# Antibody Fv mutations against a Stenomitos frigidus acetyltransferase

The target was an acetyltransferase from Stenomitos frigidus.

Target sequence: MLLQDKRTGSLIEVVEIVDLINPAKDKISGRVQSGEEEQDKEPIAKATLVFPSGESLPRCWIDADYRETKTSGK

Starting Fv, numbered sequentially along each chain: VH: EVQLVQSGAEVKKPGESLRISCKGSGYTFIYFPIEWVRQMPGKGLEWMGDILPIISRINYSPSFQGHVTISADKSISTAYLQWSSLKASDTAMYYCARESSDIGFGYGYWGQGTLVTVSS VL: DIVMTQTPLSLPVTPGEPASISCKSSQSLFYSSMGKDALTWYLQKPGQSPQLLIYWASDRASGVPDRFSGSGSGTDFTLKISRVEAEDVGVYYCQNDKALPLTFGQGTKLEIK

Structure prediction before any mutation:
């Protein structure tokens, strides 16, 4: 799965989609692919990512308090 | 462009089953929740529930829990609202909607609505 | 459940004059992670699907004229139209977007008198 770093325009390969969709995780493991051959994986903040179309990530992926549902525990 | 297209109007009798649909296009369907909203004739909007298709997470409003079933078919980008036994009080307009991710919350995308008429 | 109460329920206005709609929630809609209130306004024009007007209590959705403004915080919110136009006719809804179940106000029908 490819996302885009909105700061640089670089494409990012997401290593683990389960981390991406989990609102309790603020970072994912990704591989930068802009201008060079594929790099080693590194932690990338979700807040810097958009879909390649430019659309923002769903709030339910990035906001642990989304609709005060099962994500808050207790 | 993001579009939500709903199935056509239905005329039913009490006790019959029904499934209505909402097909999403112009985006990756499985990543965004689909919301269902009821509007009874001459009345306001009521949130019925939602589904996040990628993990099949479903939330129901307490008013609708046990009365309707929300589901999705990820392979055809379609969400469903289903009754096993319709009542006359189910006569309403039913909308599907999706949040606008660019603004956080708020339903920026709405289907055209499906009118369901249940009469004896 | 968060109860959303709108007043008035019917709002006849003369074109060119201001209009104001109140929405009160039974619990705070303040969303601490964003520092904003999770209060949304919609307009449903006659025969149409609802359309988004205001999100985060005060932010106008794309394409919404600047004569529409939202204000308020916590439990008390207001939608204002500085100069009503004929195309503004319809039913206005506020919505709790903070906690499940999501809930709407009863609606305010704006009509030209």
């Amino acid at each position: 799965m490819l996302l885009q770093d909105k700061r640089t325009g670089s494409l990012i390969e997401v290593v683990e989609i389960v981390d991406l969709i989990n609102p309790a995780k603020d970072k994912i493991s990704g591989r930068v692919q802009s201008g060079e051959e594929e790099q080693d994986k590194e932690p990338i903040a979700k807040a810097t990512l958009v879909f390649p179309s430019g659309e923002s990530l769903p709030r339910c992926w990035i906001d642990a308090d989304y609709r005060e549902t099962k994500t808050s525990g207790k | 462009e993001v579009q939500l297209v709903q199935s056509g109007a239905e005329v039913k009798k009490p006790g019959e089953s029904l499934r209505i649909s909402c097909k999403g296009s112009g985006y990756t369907f499985i990543y965004f929740p689909i919301e269902w909203v009821r509007q009874m004739p001459g009345k306001g909007l009521e949130w019925m529930g939602d589904i996040l298709p990628i993990i099949s997470r479903i939330n129901y409003s307490p008013s609708f829990q046990g009365h309707v079933t929300i589901s999705a078919d990820k392979s055809i980008s379609t969400a469903y609202l289903q009754w096993s036994s319709l009542k006359a009080s189910d006569t309403a307009m039913y909308y599907c909607a999706r949040e606008s991710s660019d603004i956080g919350f708020g339903y920026g995308y709405w289907g055209q609505g499906t009118l369901v008429t249940v009469s004896s | 459940d968060i109860v959303m109460t709108q007043t008035p329920l019917s709002l006849p206005v003369t074109p060119g004059e201001p209009a104001s709609i109140s929405c009160k929630s039974s619990q705070s809609l303040f969303y601490s992670s964003m520092g904003k209130d999770a209060l949304t306004w919609y307009l449903q024009k006659p025969g149409q699907s609802p359309q988004l007007l205001i999100y985060w209590a005060s932010d106008r959705a794309s394409g919404v004229p600047d004569r529409f403004s939202g204000s308020g915080s916590g439990t008390d919110f207001t939608l204002k139209i500085s100069r009503v136009e004929a195309e503004d006719v319809g039913v206005y809804y506020c919505q709790n977007d903070k906690a499940l179940p999501l809930t709407f106000g009863q609606g305010t029908k704006l009509e030209i008198k």

Every structure and outcome here was a computational prediction, and none was measured in a laboratory.

## The CDR3 loops and heavy CDR1

Trial 1 made heavy S101N in CDR-H3. The starting design, which served as the first baseline, could not be placed reliably on the target, so the serine had no contacts to assign. With S101N, the binder was predicted to bind much as before. Its position remained uncertain, and the mutation was dropped.

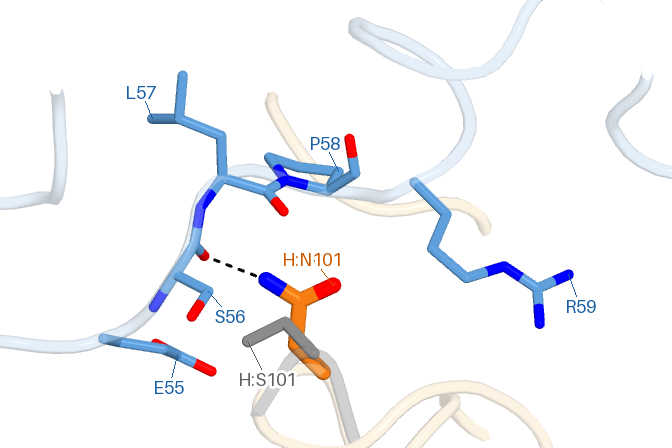
Heavy S101N is shown near target E55, S56, L57, P58 and R59, with the old side chain gray, the new one orange and target residues blue. In every panel, a dashed line is a polar contact in that particular model; only those that persist from model to model count as bonds in the text.

Trial 2 made light A99V in CDR-L3, where the alanine's contacts were likewise unknown. Carrying A99V, the Fv was probably no different a binder from the baseline, as modelled. The larger side chain brought no settled binding mode, and alanine stayed.

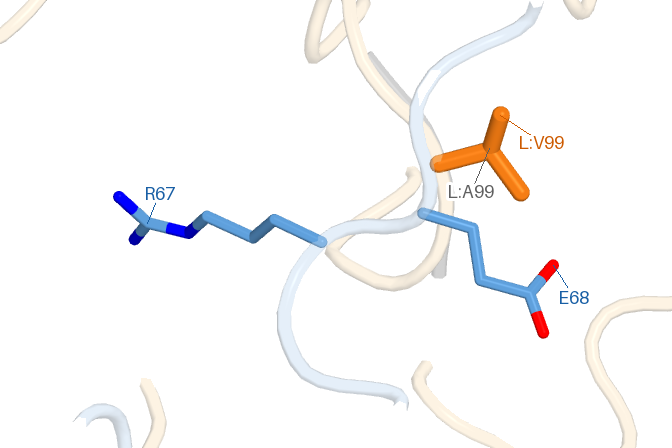
Light A99V is shown near target R67 and E68.

Trial 3 made heavy I103G, removing a branched CDR-H3 side chain that had no defined partners. For predicted binding to the target, I103G was strongly beneficial. The Fv now took a well-defined position, with the backbone of heavy G103 hydrogen-bonded to target S56. Removing bulk, or gaining glycine's backbone freedom, may have let the loop lie close enough to make that bond. This design became the baseline.

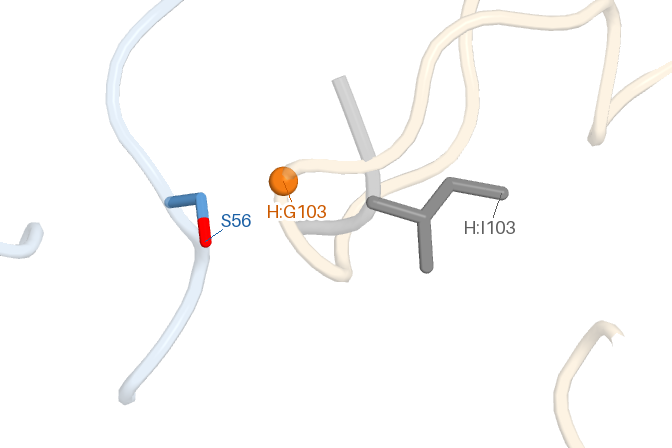
Heavy I103G is shown with target S56, the old binder laid onto the new pose.

Trial 4 made heavy F32L in CDR-H1, where the phenylalanine rested against target F51, E55 and P58. With F32L, the binder was predicted to bind far less avidly. It could no longer be placed with confidence. Leucine was still hydrophobic, so the size and flat face of the ring were probably what suited this patch. Phenylalanine was retained.

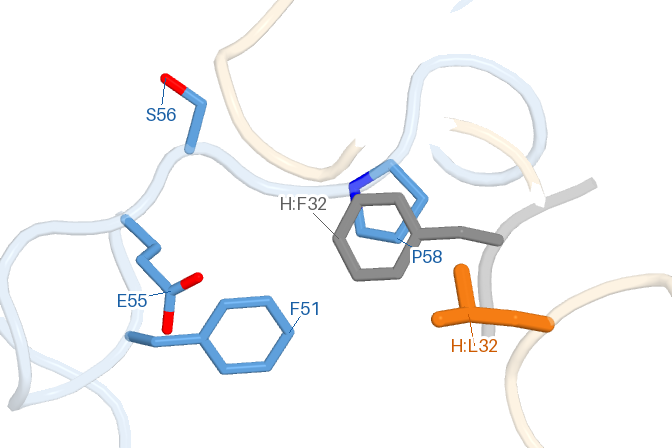
Heavy F32L is shown with target F51, E55, S56 and P58.

Trial 5 made heavy S101A. In the baseline, this serine lay against target E55 and hydrogen-bonded to it, while its backbone bonded to the backbone of target S56. Carrying S101A, the Fv was expected to be a weaker binder than the baseline. Alanine preserved the packing and the backbone bond but lost the hydrogen bond to target E55. That suggested a useful pairing of hydroxyl and carboxylate, and serine stayed.

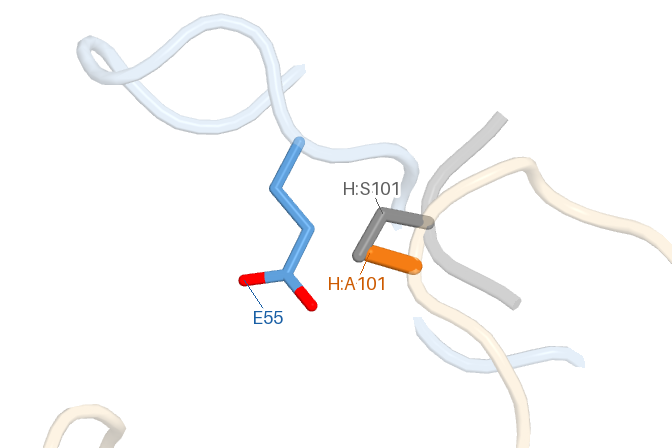
Heavy S101A is shown with target E55.

Trial 6 made heavy S101Q, replacing the same serine beside target E55 and S56 with a longer polar residue. For modelled binding, S101Q was detrimental. Glutamine still touched and hydrogen-bonded to target E55, but the bond between backbones at target S56 was gone. Serine seemed short enough to reach the carboxylate while keeping the main chains together, whereas alanine and glutamine each managed only one of these. The baseline was unchanged.

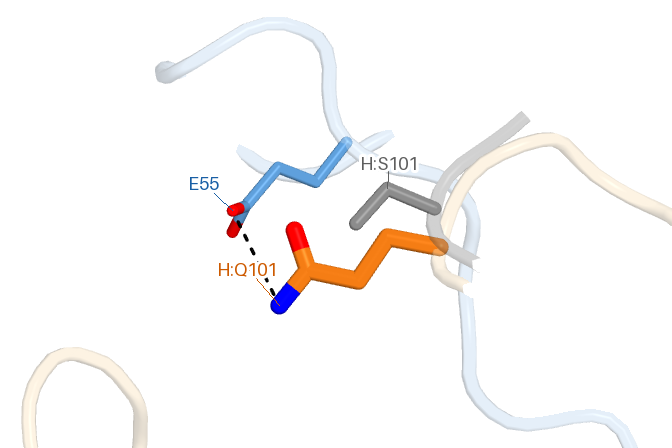
Heavy S101Q is shown with target E55.

## Heavy CDR2 and the CDR3 loops

Trial 7 combined heavy I54F in CDR-H2 with light A99S. The isoleucine touched target I21, and the alanine had no consistent contact. With both mutations, the binder was predicted to bind more avidly. Heavy F54 also lay against target I21, and light S99 found no steady partner. A larger hydrophobic face might have covered target I21 better, but the contacts did not explain the gain, and neither mutation could be credited alone. Both entered the baseline.

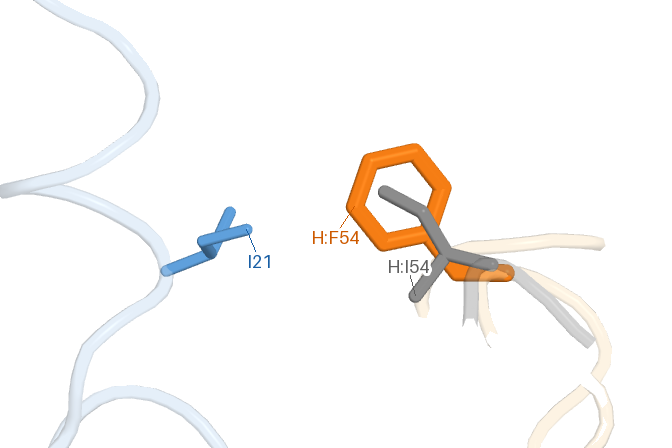
Heavy I54F is shown with target I21.

Trial 8 made heavy L52E, at a CDR-H2 leucine that sat against target C60. Carrying L52E, the Fv was expected to be a stronger binder than the baseline. Glutamate kept that contact without forming a salt bridge. Nearby, heavy P33 gained packing against target C60 and heavy F54 reached target I17, while light Y31 lost a hydrogen bond to the backbone of target Y66. The benefit may have come from a small shift that seated the heavy loops more snugly. L52E was carried forward.

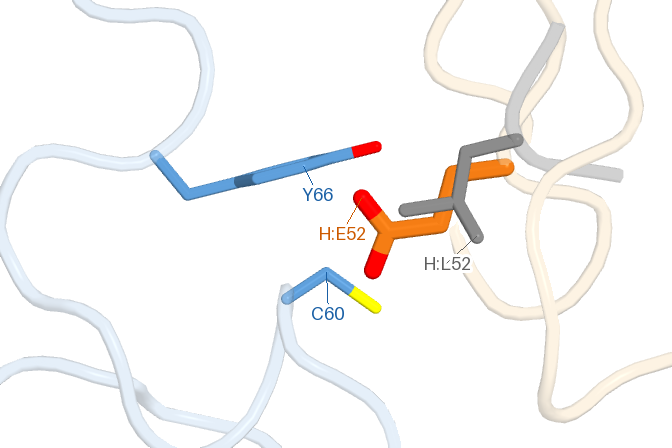
Heavy L52E is shown with target C60 and Y66.

Trial 9 made light S99V. In the current baseline, the serine touched target K70. For computed binding, S99V was about neutral. Valine made no lasting contact with the target, which suggested that touching the lysine contributed little. The baseline kept serine.

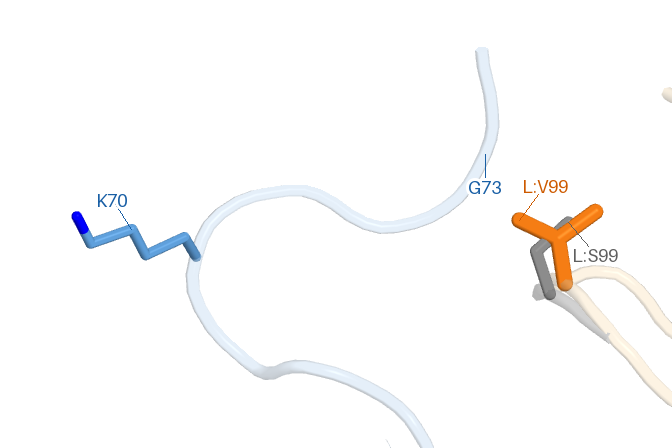
Light S99V is shown with target K70 and G73.

Trial 10 combined heavy E52L with heavy F105I. The glutamate contacted target C60, and the CDR-H3 phenylalanine lay across target R59 and I62. With this pair, the binder was predicted to bind less avidly. Heavy L52 still touched target C60, but heavy I105 reached only target R59. The contact changes of trial 8 were reversed, and heavy Y107 lost its hydrogen bond to target R67. Restoring leucine probably accounted for at least part of the decline, so the cost of removing the ring could not be separated out. Neither mutation was kept.

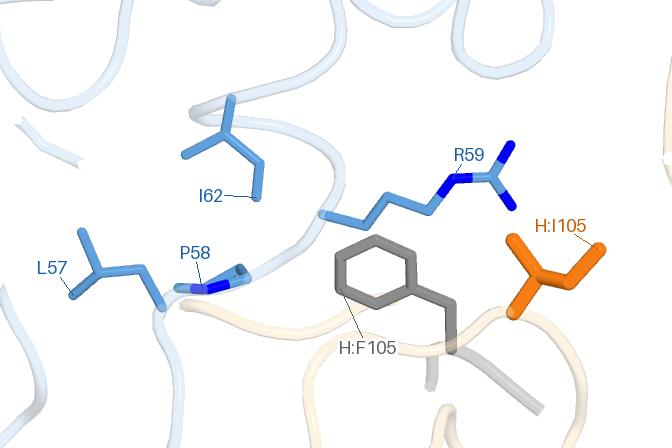
Heavy F105I is shown with target L57, P58, R59 and I62.

## Around target R59 and R67

Trial 11 made light D97F in CDR-L3, where the aspartate formed salt bridges with target R59 and R67. For predicted binding, D97F was severely detrimental. Phenylalanine only grazed target R67, and both bridges disappeared. Heavy E99 gained packing against target R59, but heavy G103, F105 and Y107 lost their respective contacts with target S56, I62 and R67. The ring probably both deprived the arginines of a countercharge and displaced CDR-H3. Aspartate stayed.

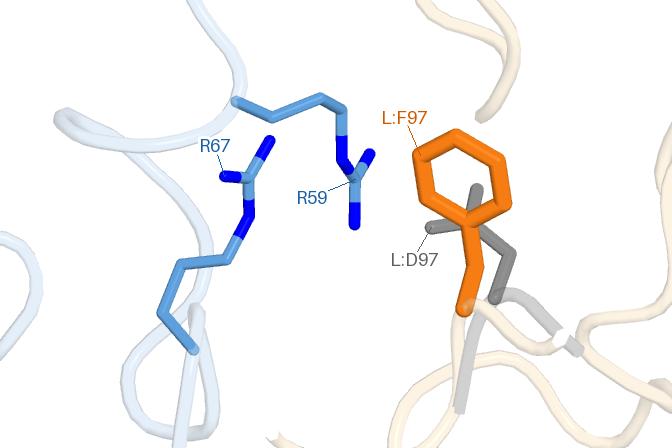
Light D97F is shown with target R59 and R67.

Trial 12 made heavy E99L in CDR-H3, where the glutamate hydrogen-bonded to the backbone of target R59. For modelled binding, E99L carried a large penalty. Leucine merely brushed target Y66, and heavy G103 lost its backbone bond to target S56, although light Y31 regained its bond to the backbone of target Y66. The carboxylate probably helped hold CDR-H3 against the target's main chain, which a hydrocarbon side chain could not do through hydrogen bonding. The mutation was dropped.

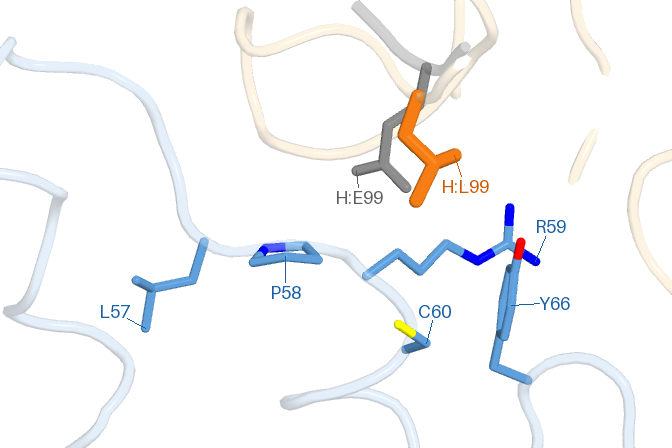
Heavy E99L is shown with target L57, P58, R59, C60 and Y66.

## Heavy CDR1, light CDR3 and heavy CDR2

Trial 13 made heavy Y31V, at a CDR-H1 tyrosine that spanned target M1, F51 and W61. With Y31V, the binder was predicted to bind less avidly. Valine kept contact with target F51 and W61 but no longer reached M1, and heavy P33 lost its packing against target Y66. The smaller side chain probably covered too little of this broad hydrophobic surface. Tyrosine was retained.

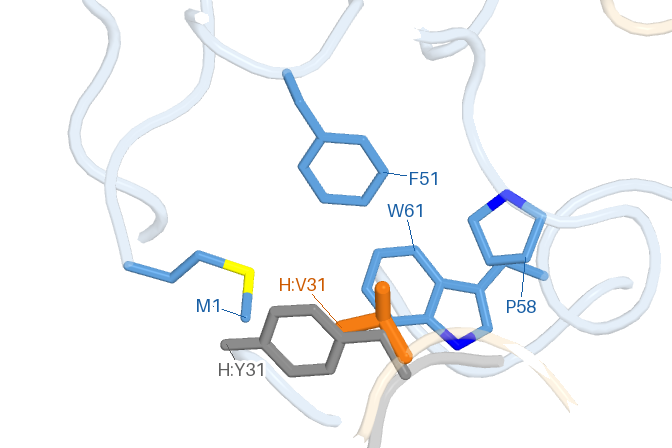
Heavy Y31V is shown with target M1, F51, P58 and W61.

Trial 14 made heavy P33D, where the proline nestled against target C60 and Y66. Carrying P33D, the Fv was expected to be a weaker binder than the baseline. Aspartate still touched target Y66 and added a hydrogen bond to it, but lost target C60. The new bond apparently did not repay the lost packing, the loss of proline's rigidity or the cost of partly burying a charge. Proline stayed.

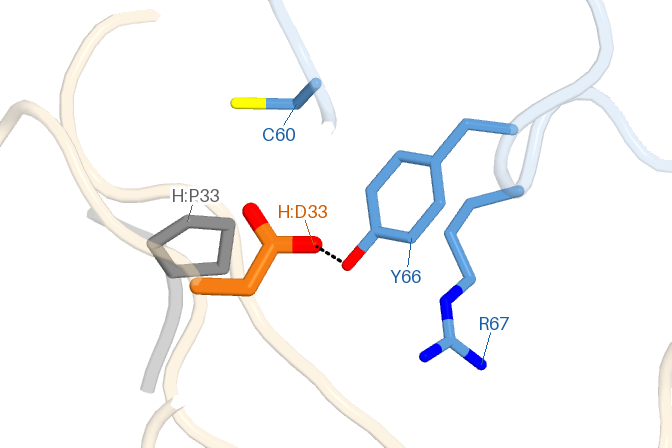
Heavy P33D is shown with target C60, Y66 and R67.

Trial 15 made light D97L, at the aspartate that bridged target R59 and R67. For computed binding, D97L was detrimental. Leucine made only glancing contact with target R59. The hydrogen bonds from heavy Y107 to target R67 and from light S33 to target D65 also disappeared, while heavy E52 gained packing against target Y66. Both hydrophobic replacements at this position pointed to the missing negative charge, and phenylalanine's extra bulk may have explained its larger penalty. The baseline was unchanged.

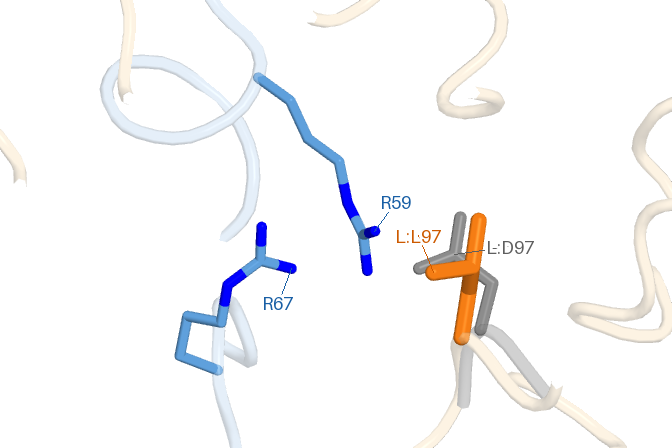
Light D97L is shown with target R59 and R67.

Trial 16 combined heavy Y31G with heavy E35D. The tyrosine covered target M1, F51 and W61, and the glutamate formed a salt bridge with target R67. With both mutations, the binder was predicted to bind less avidly. Heavy D35 kept the bridge, while heavy G31 only skimmed target P58, C60 and W61. Heavy T28 and E99 gained packing against target F51 and R59, respectively, but heavy S101 and G103 lost their backbone bonds to target S56. Loss of the ring was a plausible cause, in line with trial 13, though the shorter acid could also have contributed. Both mutations were dropped.

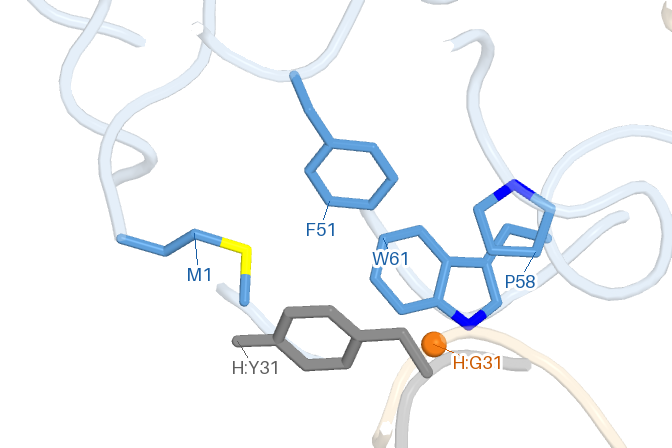
Heavy Y31G is shown with target M1, F51, P58 and W61.

Trial 17 made heavy F54I, restoring the starting residue where phenylalanine now touched target I17 and I21. Carrying F54I, the Fv was predicted to be about as good a binder as the baseline. Isoleucine kept contact with target I21 and lost I17, so the ring's extra reach seemed dispensable in this background. Together with trial 9, this left the source of the gain in trial 7 unresolved. Phenylalanine remained.

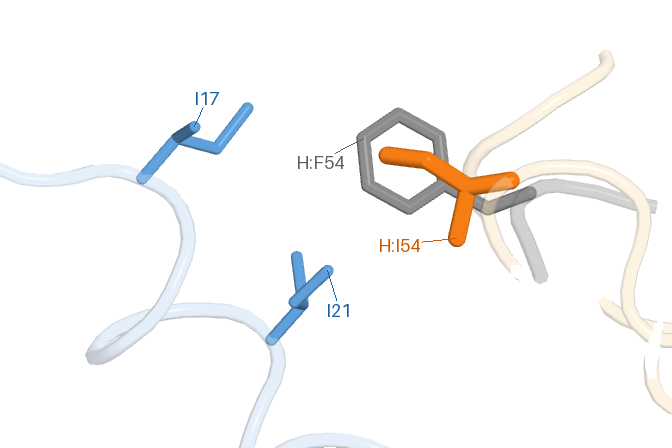
Heavy F54I is shown with target I17 and I21.

## The whole interface

The best design was the one from trial 8, carrying heavy L52E, I54F and I103G with light A99S. It was predicted to bind far better than the starting Fv, and its interface was modelled with confidence.

Final Fv: VH: EVQLVQSGAEVKKPGESLRISCKGSGYTFIYFPIEWVRQMPGKGLEWMGDIEPFISRINYSPSFQGHVTISADKSISTAYLQWSSLKASDTAMYYCARESSDGGFGYGYWGQGTLVTVSS VL: DIVMTQTPLSLPVTPGEPASISCKSSQSLFYSSMGKDALTWYLQKPGQSPQLLIYWASDRASGVPDRFSGSGSGTDFTLKISRVEAEDVGVYYCQNDKSLPLTFGQGTKLEIK

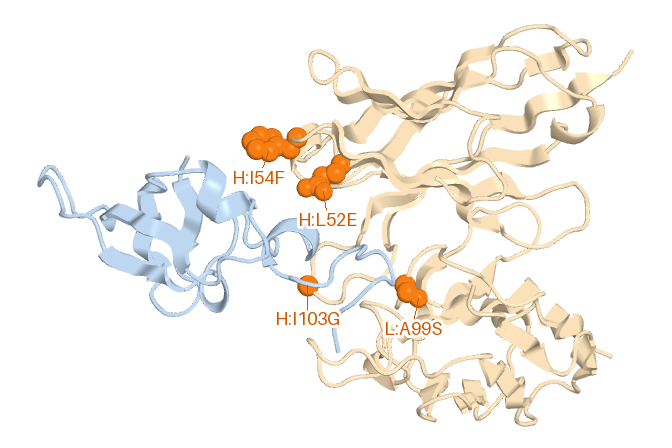
The whole final complex is shown with the target pale blue, the binder pale orange and side chains that differ from the start as orange spheres.

The predictions favored a CDR-H3 that lay close along target E55 to R59. That meant glycine at heavy 103, a short hydrogen-bonding serine at heavy 101, and glutamate at heavy 99 to engage the target backbone. Heavy R98 added a salt bridge to target E55 and heavy F105 covered target R59 and I62, though neither was tested alone.

They also favored acidic partners for the target's arginines. Light D97 bridged target R59 and R67, and heavy E35 and D50 also paired with R67. That arginine was further held by heavy Y107 and light L100 and L102, while light Y31 and S33 hydrogen-bonded to target D63 and D65.

On the hydrophobic surface around target F51, P58 and W61, the predictions preferred aromatic rings at heavy 31 and 32. Beside target C60, they preferred proline at heavy 33 and glutamate over leucine at heavy 52. Heavy 54 accepted phenylalanine or isoleucine, and light 99 accepted serine or valine.

The changes to avoid, by these predictions, were hydrophobic replacements for light D97 or heavy E99, smaller side chains in place of the CDR-H1 rings, and bulk that kept CDR-H3 from the target's backbone.